Student: The target is the antitoxin ChpS from Pseudomonas, with this sequence: MTLKIPCGNISQALAELLPGESLLIPCNGKTIQVTQSSITSMLKKRNLIMAEFSQRKTLLVRDEHSLPDPLILVSRHSVREEPSAV

The starting design is a minibinder of 93 residues: GPLFYAVVDYDGKVYVGIADPGETPEDEEYTPTEDMPASKFFREIVKRFGRRALRRVRRLVRFLERLAKKLSGWERKAIKALIKFLKKVLRFA

A model of the two together, with the target as the first chain:
Amino acid sequence: MTLKIPCGNISQALAELLPGESLLIPCNGKTIQVTQSSITSMLKKRNLIMAEFSQRKTLLVRDEHSLPDPLILVSRHSVREEPSAV
Amino acid sequence: GPLFYAVVDYDGKVYVGIADPGETPEDEEYTPTEDMPASKFFREIVKRFGRRALRRVRRLVRFLERLAKKLSGWERKAIKALIKFLKKVLRFA
């Protein structure tokens, strides 16, 4: 599985996120809490099933010269198809 | 440029992307994200950049140790987990 940082429309990237995939969303100077709330709002606005998604706070570490950047790891969980009904 | 980038979460789980020379995280550098054992990370770094790249890993550990003293809460916990992972990587040297 590959971690991606979206370059453009975050709301669109969330809508295109497939089960089993993840995105790294930068906080861009906002707090973790604000960023998580913004992501939740985007998912709700697109009528996505909230239970399929998780949000985890993370730090991006690049090198020995840069401060870590906070990112939100958004994951869409795989949903197993139910066995045929009896 | 960076040899790799690391994302560490609140629980201390480490995700790593190993770059080609000159690439950045915005270039969507890719590694498997669910299970990156320190031995696998060591082999990939040495394979792509040679053993000399381990000097960069050692410098990063020293930087992170100084940084952790200034952090608290989940950030300090996360950075300490990354330090632990990188030190495990260095044990293979």
């Amino acid at each position: 599985m590959t971690l991606k940082i979206p370059c453009g429309n975050i709301s669109q990237a969330l809508a295109e996120l497939l089960p089993g995939e993840s995105l790294l969303i930068p906080c861009n100077g906002k707090t973790i809490q604000v960023t998580q709330s913004s992501i939740t709002s985007m998912l709700k606005k697109r009528n996505l099933i909230m239970a399929e998604f998780s949000q985890r706070k993370t730090l991006l570490v690049r090198d020995e010269h840069s401060l870590p950047d906070p990112l939100i790891l958004v994951s869409r969980h795989s949903v197993r198809e139910e066995p045929s009904a009896v | 440029g960076p040899l790799f980038y690391a994302v560490v979460d609140y629980d201390g789980k480490v995700y790593v992307g190993i770059a080609d020379p000159g690439e950045t995280p915005e270039d969507e550098e890719y590694t498997p994200t669910e299970d990156m054992p320190a031995s696998k990370f060591f082999r990939e770094i040495v394979k792509r950049f040679g053993r000399r790249a381990l000097r960069r890993v050692r410098r990063l550990v020293r930087f992170l140790e100084r940084l952790a003293k200034k952090l608290s809460g989940w950030e300090r916990k996360a950075i300490k987990a990354l330090i632990k992972f990188l030190k495990k990587v260095l044990r293979f040297a």

Where do the two meet?

Tutor: The binder's first strand pairs with a target strand through backbone hydrogen bonds to K57, L59 and V61. The third helix covers target L59 and V61, while the second lies against the target loop around E64. Every structure and outcome here is predicted, and none rests on a binding measurement.

Student: Round 1 changes the binder's V to A at position 8 and P to L at position 25. Does that leave binding unchanged?

Tutor: Yes, predicted binding is about the same, so the start remains the running best. Binder A8 keeps the hydrogen bond to target L59, which uses only backbone atoms. Loop position 25 gives up just glancing contacts.

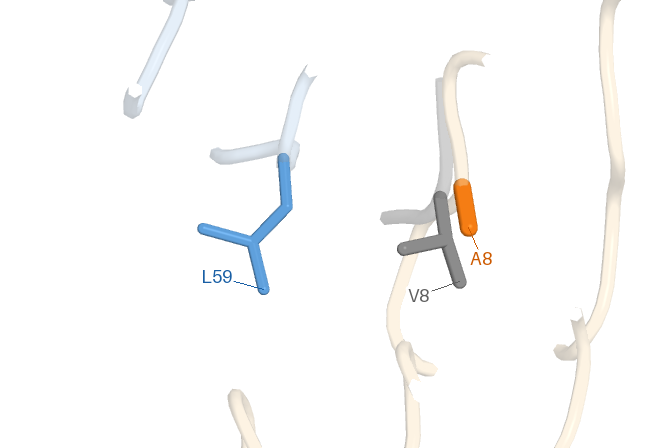
V to A at position 8 beside target L59, with the old side chain gray, the new one orange and the target blue. Here and below, any dashes link polar atoms that lie close in one sampled model; the description keeps to bonds found in a majority of the models.

Student: How do D to G at position 9 and R to E at position 59 alter recognition of the target?

Tutor: Predicted recognition hardly changes, and neither edit is kept. The salt bridges to target R56 and E64 disappear, and binder E59 sits near the like-charged target E64. The contacts do not explain why this is tolerated.

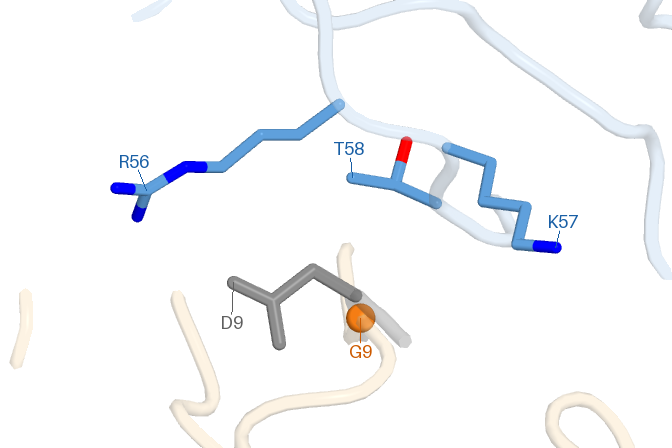
D to G at position 9, with target R56, K57 and T58.

Student: Do Y to E at position 10 and P to W at position 25 strengthen or weaken the complex?

Tutor: They are predicted to strengthen it, and this becomes the running best. Binder E10, just past the first strand, retains the packing and backbone bond with target K57, adds another hydrogen bond to that backbone, and rests against target R56. An acidic side chain plausibly suits these basic neighbours. Binder W25 also settles against target R62, so neither edit can take sole credit.

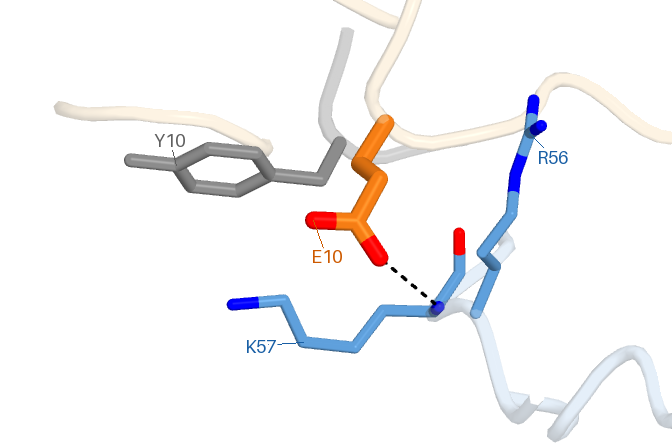
Y to E at position 10, with target R56 and K57.

Student: What is the verdict on D to P at position 35 with R to T at position 59?

Tutor: Detrimental in the prediction, so both are dropped. On the second helix, binder T59 still touches target E64 but has no charge for a salt bridge. That loss may matter, though proline could also strain the binder loop, which stops brushing target M1.

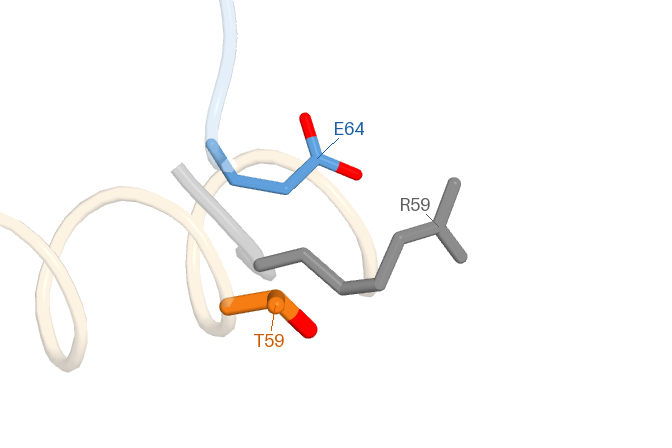
R to T at position 59, with target E64.

Student: W to S at position 25 and Y to V at position 30: keep or toss?

Tutor: Either, as modelled binding is similar, and the running best stays. Binder S25 loses the contact with target R62, while V30 on the third strand reaches target I5, where the running best's tyrosine has no stable partner. The changes may cancel, or both may be minor.

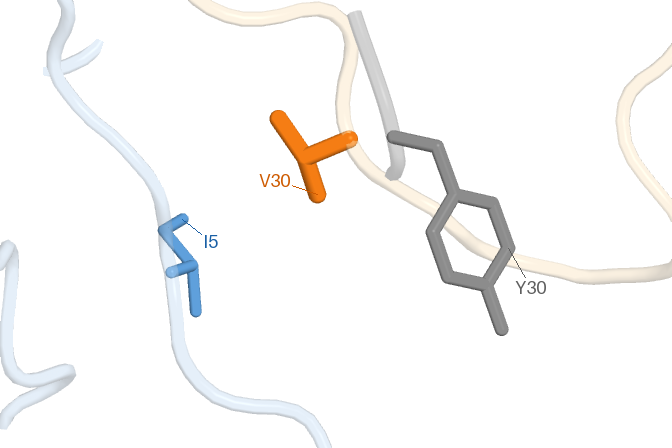
Y to V at position 30 near target I5, with the old binder overlaid on the new pose.

Student: Do D to T at position 11 and Y to L at position 15 leave binding unchanged?

Tutor: No, predicted binding goes down, and the pair is discarded. Neutral T11 in the binder loop loses the salt bridge to target R56. On the second strand, the smaller L15 holds target L3 but lets go of target M1. Either loss could be responsible.

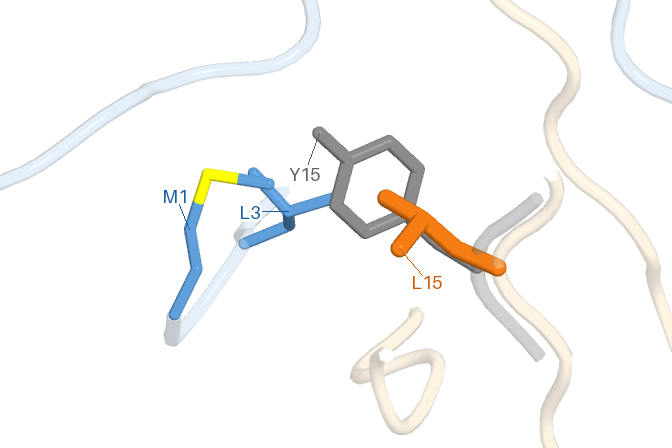
Y to L at position 15, with target M1 and L3.

Student: How does recognition respond to Y to T at position 5 and Y to F at position 30?

Tutor: It is essentially unchanged in the model, so the running best stands. Binder T5 on the first strand sits against target L60, which the tyrosine only grazes. Neither ring at binder position 30 makes a lasting contact in this comparison.

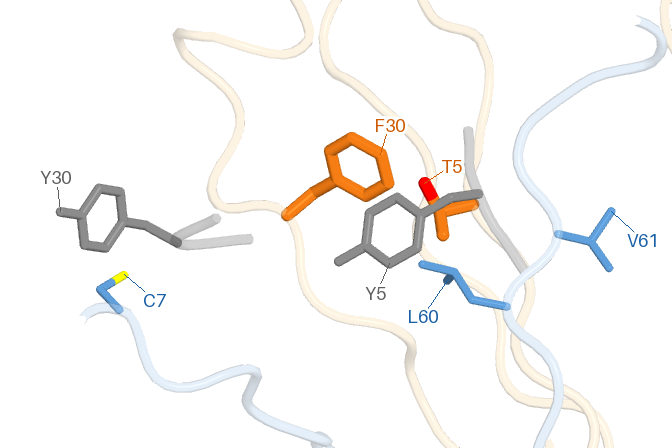
Y to T at position 5 and Y to F at position 30, with target C7, L60 and V61.

Student: Do D to E at position 11 and R to H at position 56 strengthen or weaken the complex?

Tutor: Neither, by prediction, and they are not carried forward. Binder E11 preserves the salt bridge to target R56, suggesting that charge matters more than length there. The binder's own position 56 loses only a faint contact with target E64.

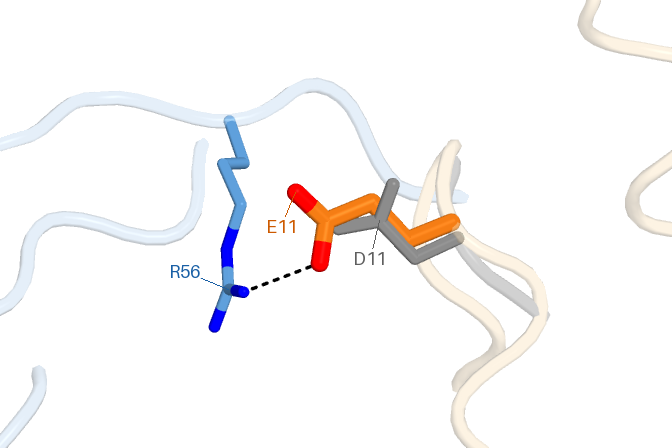
D to E at position 11, with target R56.

Student: What is the verdict on T to I at position 33 and E to G at position 34?

Tutor: Neutral as computed, leaving the running best in place. Binder position 33 trades packing against target L3 for a backbone hydrogen bond to it, and position 34 stays at the fringe. An extra hydrogen bond does not guarantee a better design.

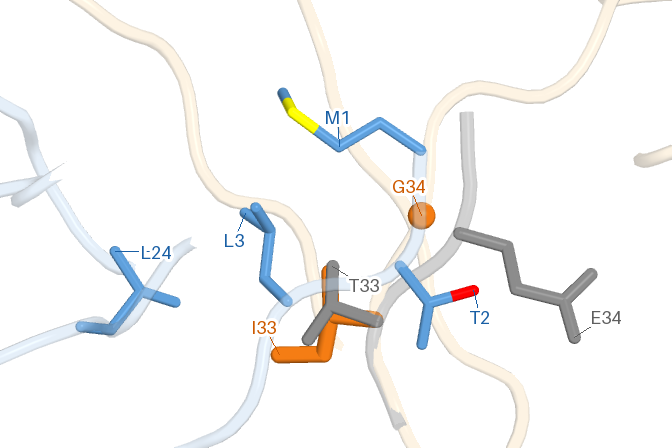
T to I at position 33 and E to G at position 34, with target M1, T2, L3 and L24.

Student: Round 10 has V to L at position 8 and D to M at position 35. Keep or toss?

Tutor: Toss, because predicted binding worsens. Binder L8 adds packing against target L59 and V61, but binder L60 parts from target V61, W74 from target I32, and E10 from target R56. The larger side chain may displace its neighbours, although M35, which loses a light touch on target M1, could contribute.

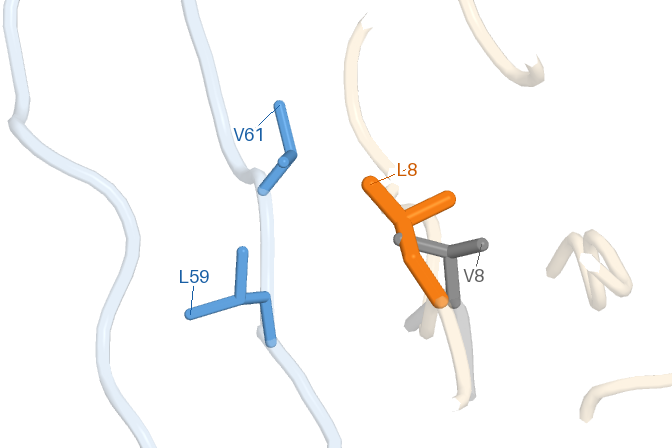
V to L at position 8, with target L59 and V61.

Student: Is binding unchanged by V to Y at position 8 and D to Y at position 9?

Tutor: No, it is expected to fall, so neither edit stays. Binder Y8 loses the backbone bond to target L59. Binder Y9 lies against target R56 and L73 but cannot replace the aspartate's salt bridge to R56. Two bulky rings probably disturb the strand pairing.

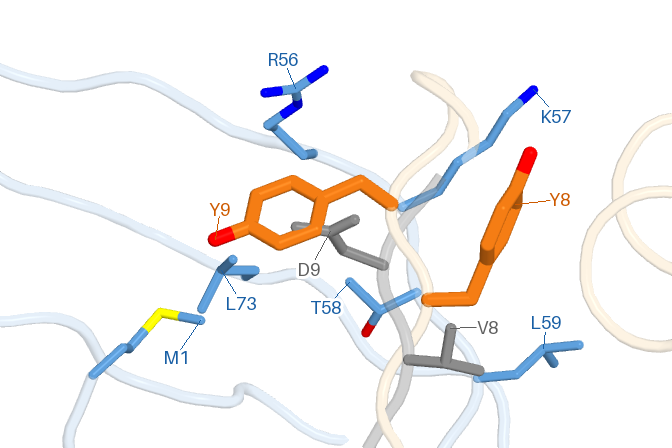
V to Y at position 8 and D to Y at position 9, with target M1, R56, K57, T58, L59 and L73.

Student: How do A to T at position 6 and R to N at position 56 affect recognition?

Tutor: Modelled recognition is much the same, and the running best holds. Binder T6 maintains the backbone bond to target V61, while N56 gives up only a marginal contact with target E64.

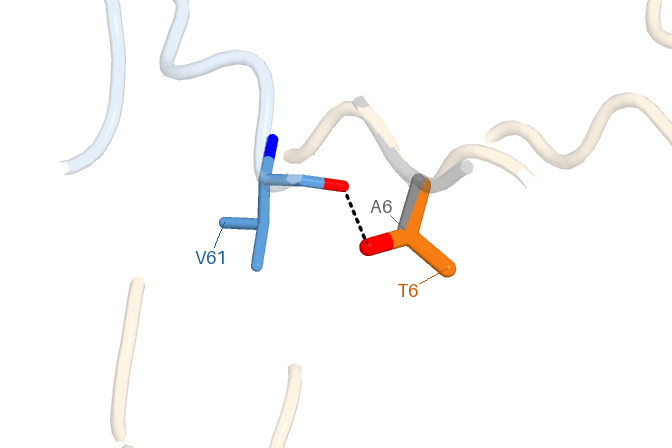
A to T at position 6, with target V61.

Student: Is the complex stronger or weaker with Y to N at position 30 and L to P at position 82?

Tutor: Far weaker in the prediction, so both are rejected. Binder position 82 loses its hold on target V61, and nearby I79 comes off target L59. Proline lacks the backbone hydrogen that a helix needs, so damage to the third helix is the likely cause. Position 30 has no firm contact before or after, but its effect is not isolated.

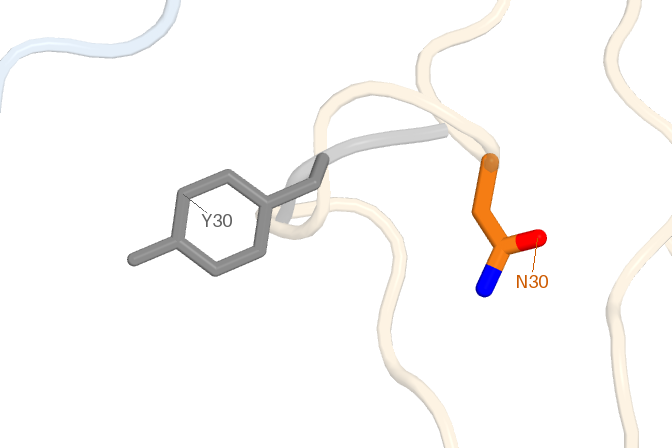
Y to N at position 30, with the old binder overlaid on the new pose and no target residue near enough to draw.

Student: What is the verdict on W to P at position 25 and M to K at position 36?

Tutor: Beneficial as predicted, and both enter the running best. The restored binder P25 rests on target L60, whereas tryptophan meets target R62. Elsewhere, binder E10 gains a salt bridge to target K57, Y5 reaches target R62, and E26 reaches target I5. Binder K36 has no stable target contact, so any effect of it is presumably indirect, and the credit cannot be divided.

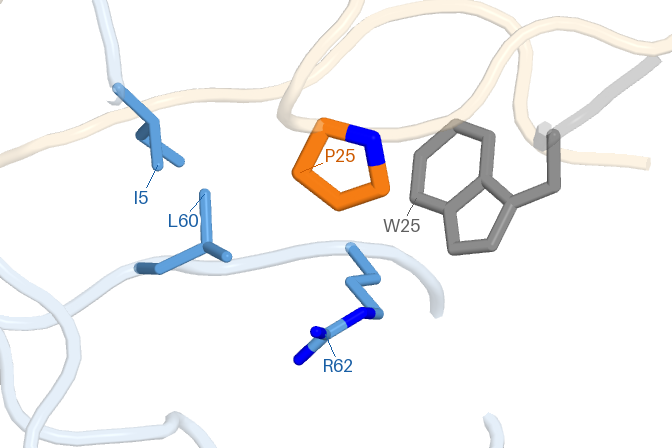
W to P at position 25 near target I5, L60 and R62, with the old binder overlaid on the new pose.

Student: E to K at position 26 and R to E at position 59: keep or toss?

Tutor: Toss, as predicted binding is much worse. Binder K26 leaves target I5, and E59 cannot form the salt bridge to target E64. Yet the same edit at position 59 is tolerated in round 2, so the cost may come from position 26, the combination or the changed background.

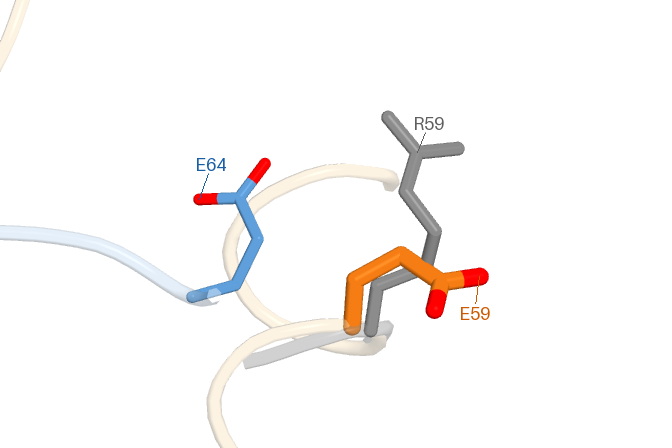
R to E at position 59, with target E64.

Student: Do Y to K at position 5 and A to M at position 78 leave binding unchanged?

Tutor: No, computed binding drops sharply, and the pair is set aside. Binder K5 loses the ring's packing against target R62. On the third helix, M78 gains contact with target T58 and L59, but binder E10 loses its salt bridge, and P25 and E26 lose their packing. The missing ring or the added bulk may shift how the binder sits.

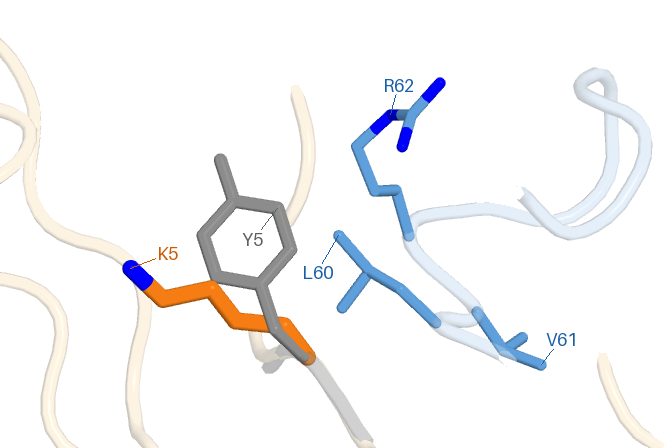
Y to K at position 5, with target L60, V61 and R62.

Student: How do A to M at position 6 and E to K at position 75 alter recognition?

Tutor: Predicted recognition stays level, and the running best is retained. Binder M6 keeps the backbone bond to target V61, and K75 lies on target L59 as glutamate does. That contact probably uses the side chain's carbon stem, whatever the charge at its tip.

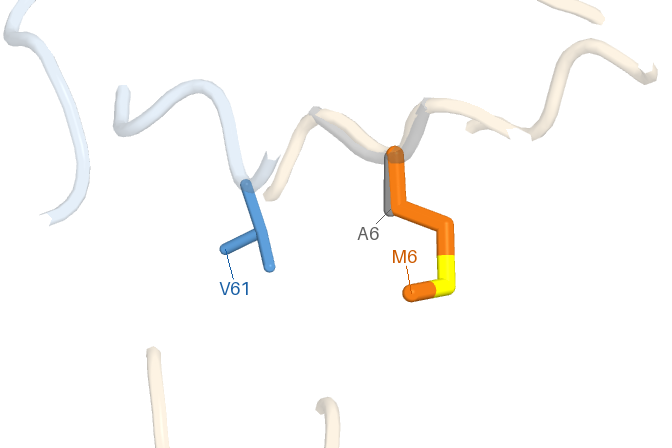
A to M at position 6, with target V61.

Student: Do E to D at position 26 and I to E at position 79 strengthen or weaken the complex?

Tutor: They do neither in the model and are not adopted. Binder D26 stays acidic but only skims target I5, and E79 largely withdraws from target L59. A new contact between binder L67 and target L67 may compensate.

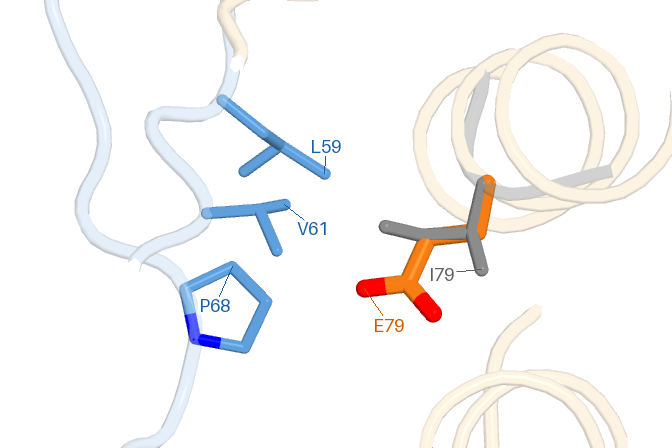
I to E at position 79, with target L59, V61 and P68.

Student: What is the verdict on E to Q at position 29 and L to Y at position 60?

Tutor: Neutral by prediction, so the running best stays. Binder Q29 loses contact with target K4, while Y60 on the second helix spans target D63 and E64. There seems to be room for a ring beside this loop.

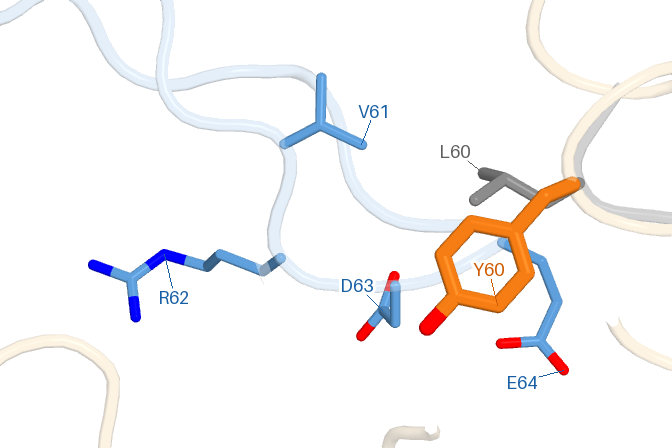
L to Y at position 60, with target V61, R62, D63 and E64.

Student: Which design is best overall?

Tutor: The one from round 14, predicted to be far better than the start. It carries Y to E at position 10 and M to K at position 36, with proline back at position 25: GPLFYAVVDEDGKVYVGIADPGETPEDEEYTPTEDKPASKFFREIVKRFGRRALRRVRRLVRFLERLAKKLSGWERKAIKALIKFLKKVLRFA

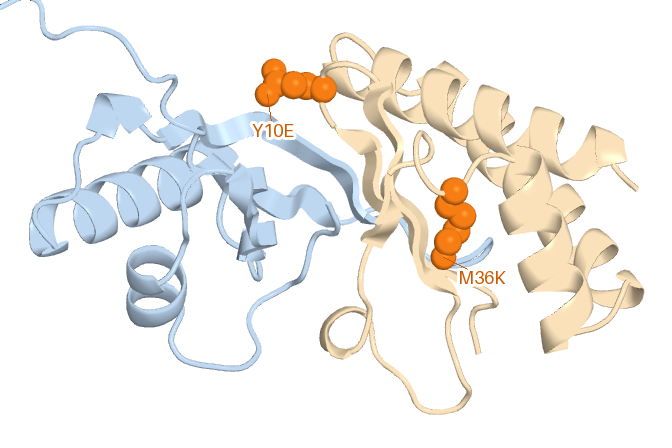
The whole final complex, with the target pale blue, the binder pale orange and side chains that differ from the start as orange spheres.

Student: What does this target want from a binder?

Tutor: The predictions favor backbone pairing from binder positions 6, 8 and 10 to target V61, L59 and K57. Position 6 accepts A, T or M, while position 8 appears to prefer a small side chain such as V or A. Acidic residues at binder positions 10 and 11 suit target K57 and R56.

Around that strand, they favor an intact third helix, with binder W74 over target I32 and L59, and L82 on target V61. The best design also sets binder Y15 and Y30 against target L3, and R59 against target E64, although that arginine's value seems to depend on context.

The predictions argue against proline at binder position 82, extra bulk at 8 or 78, lysine at 5 or 26, and losing the acid at 11. Each of those warnings comes from paired edits, so each remains an inference.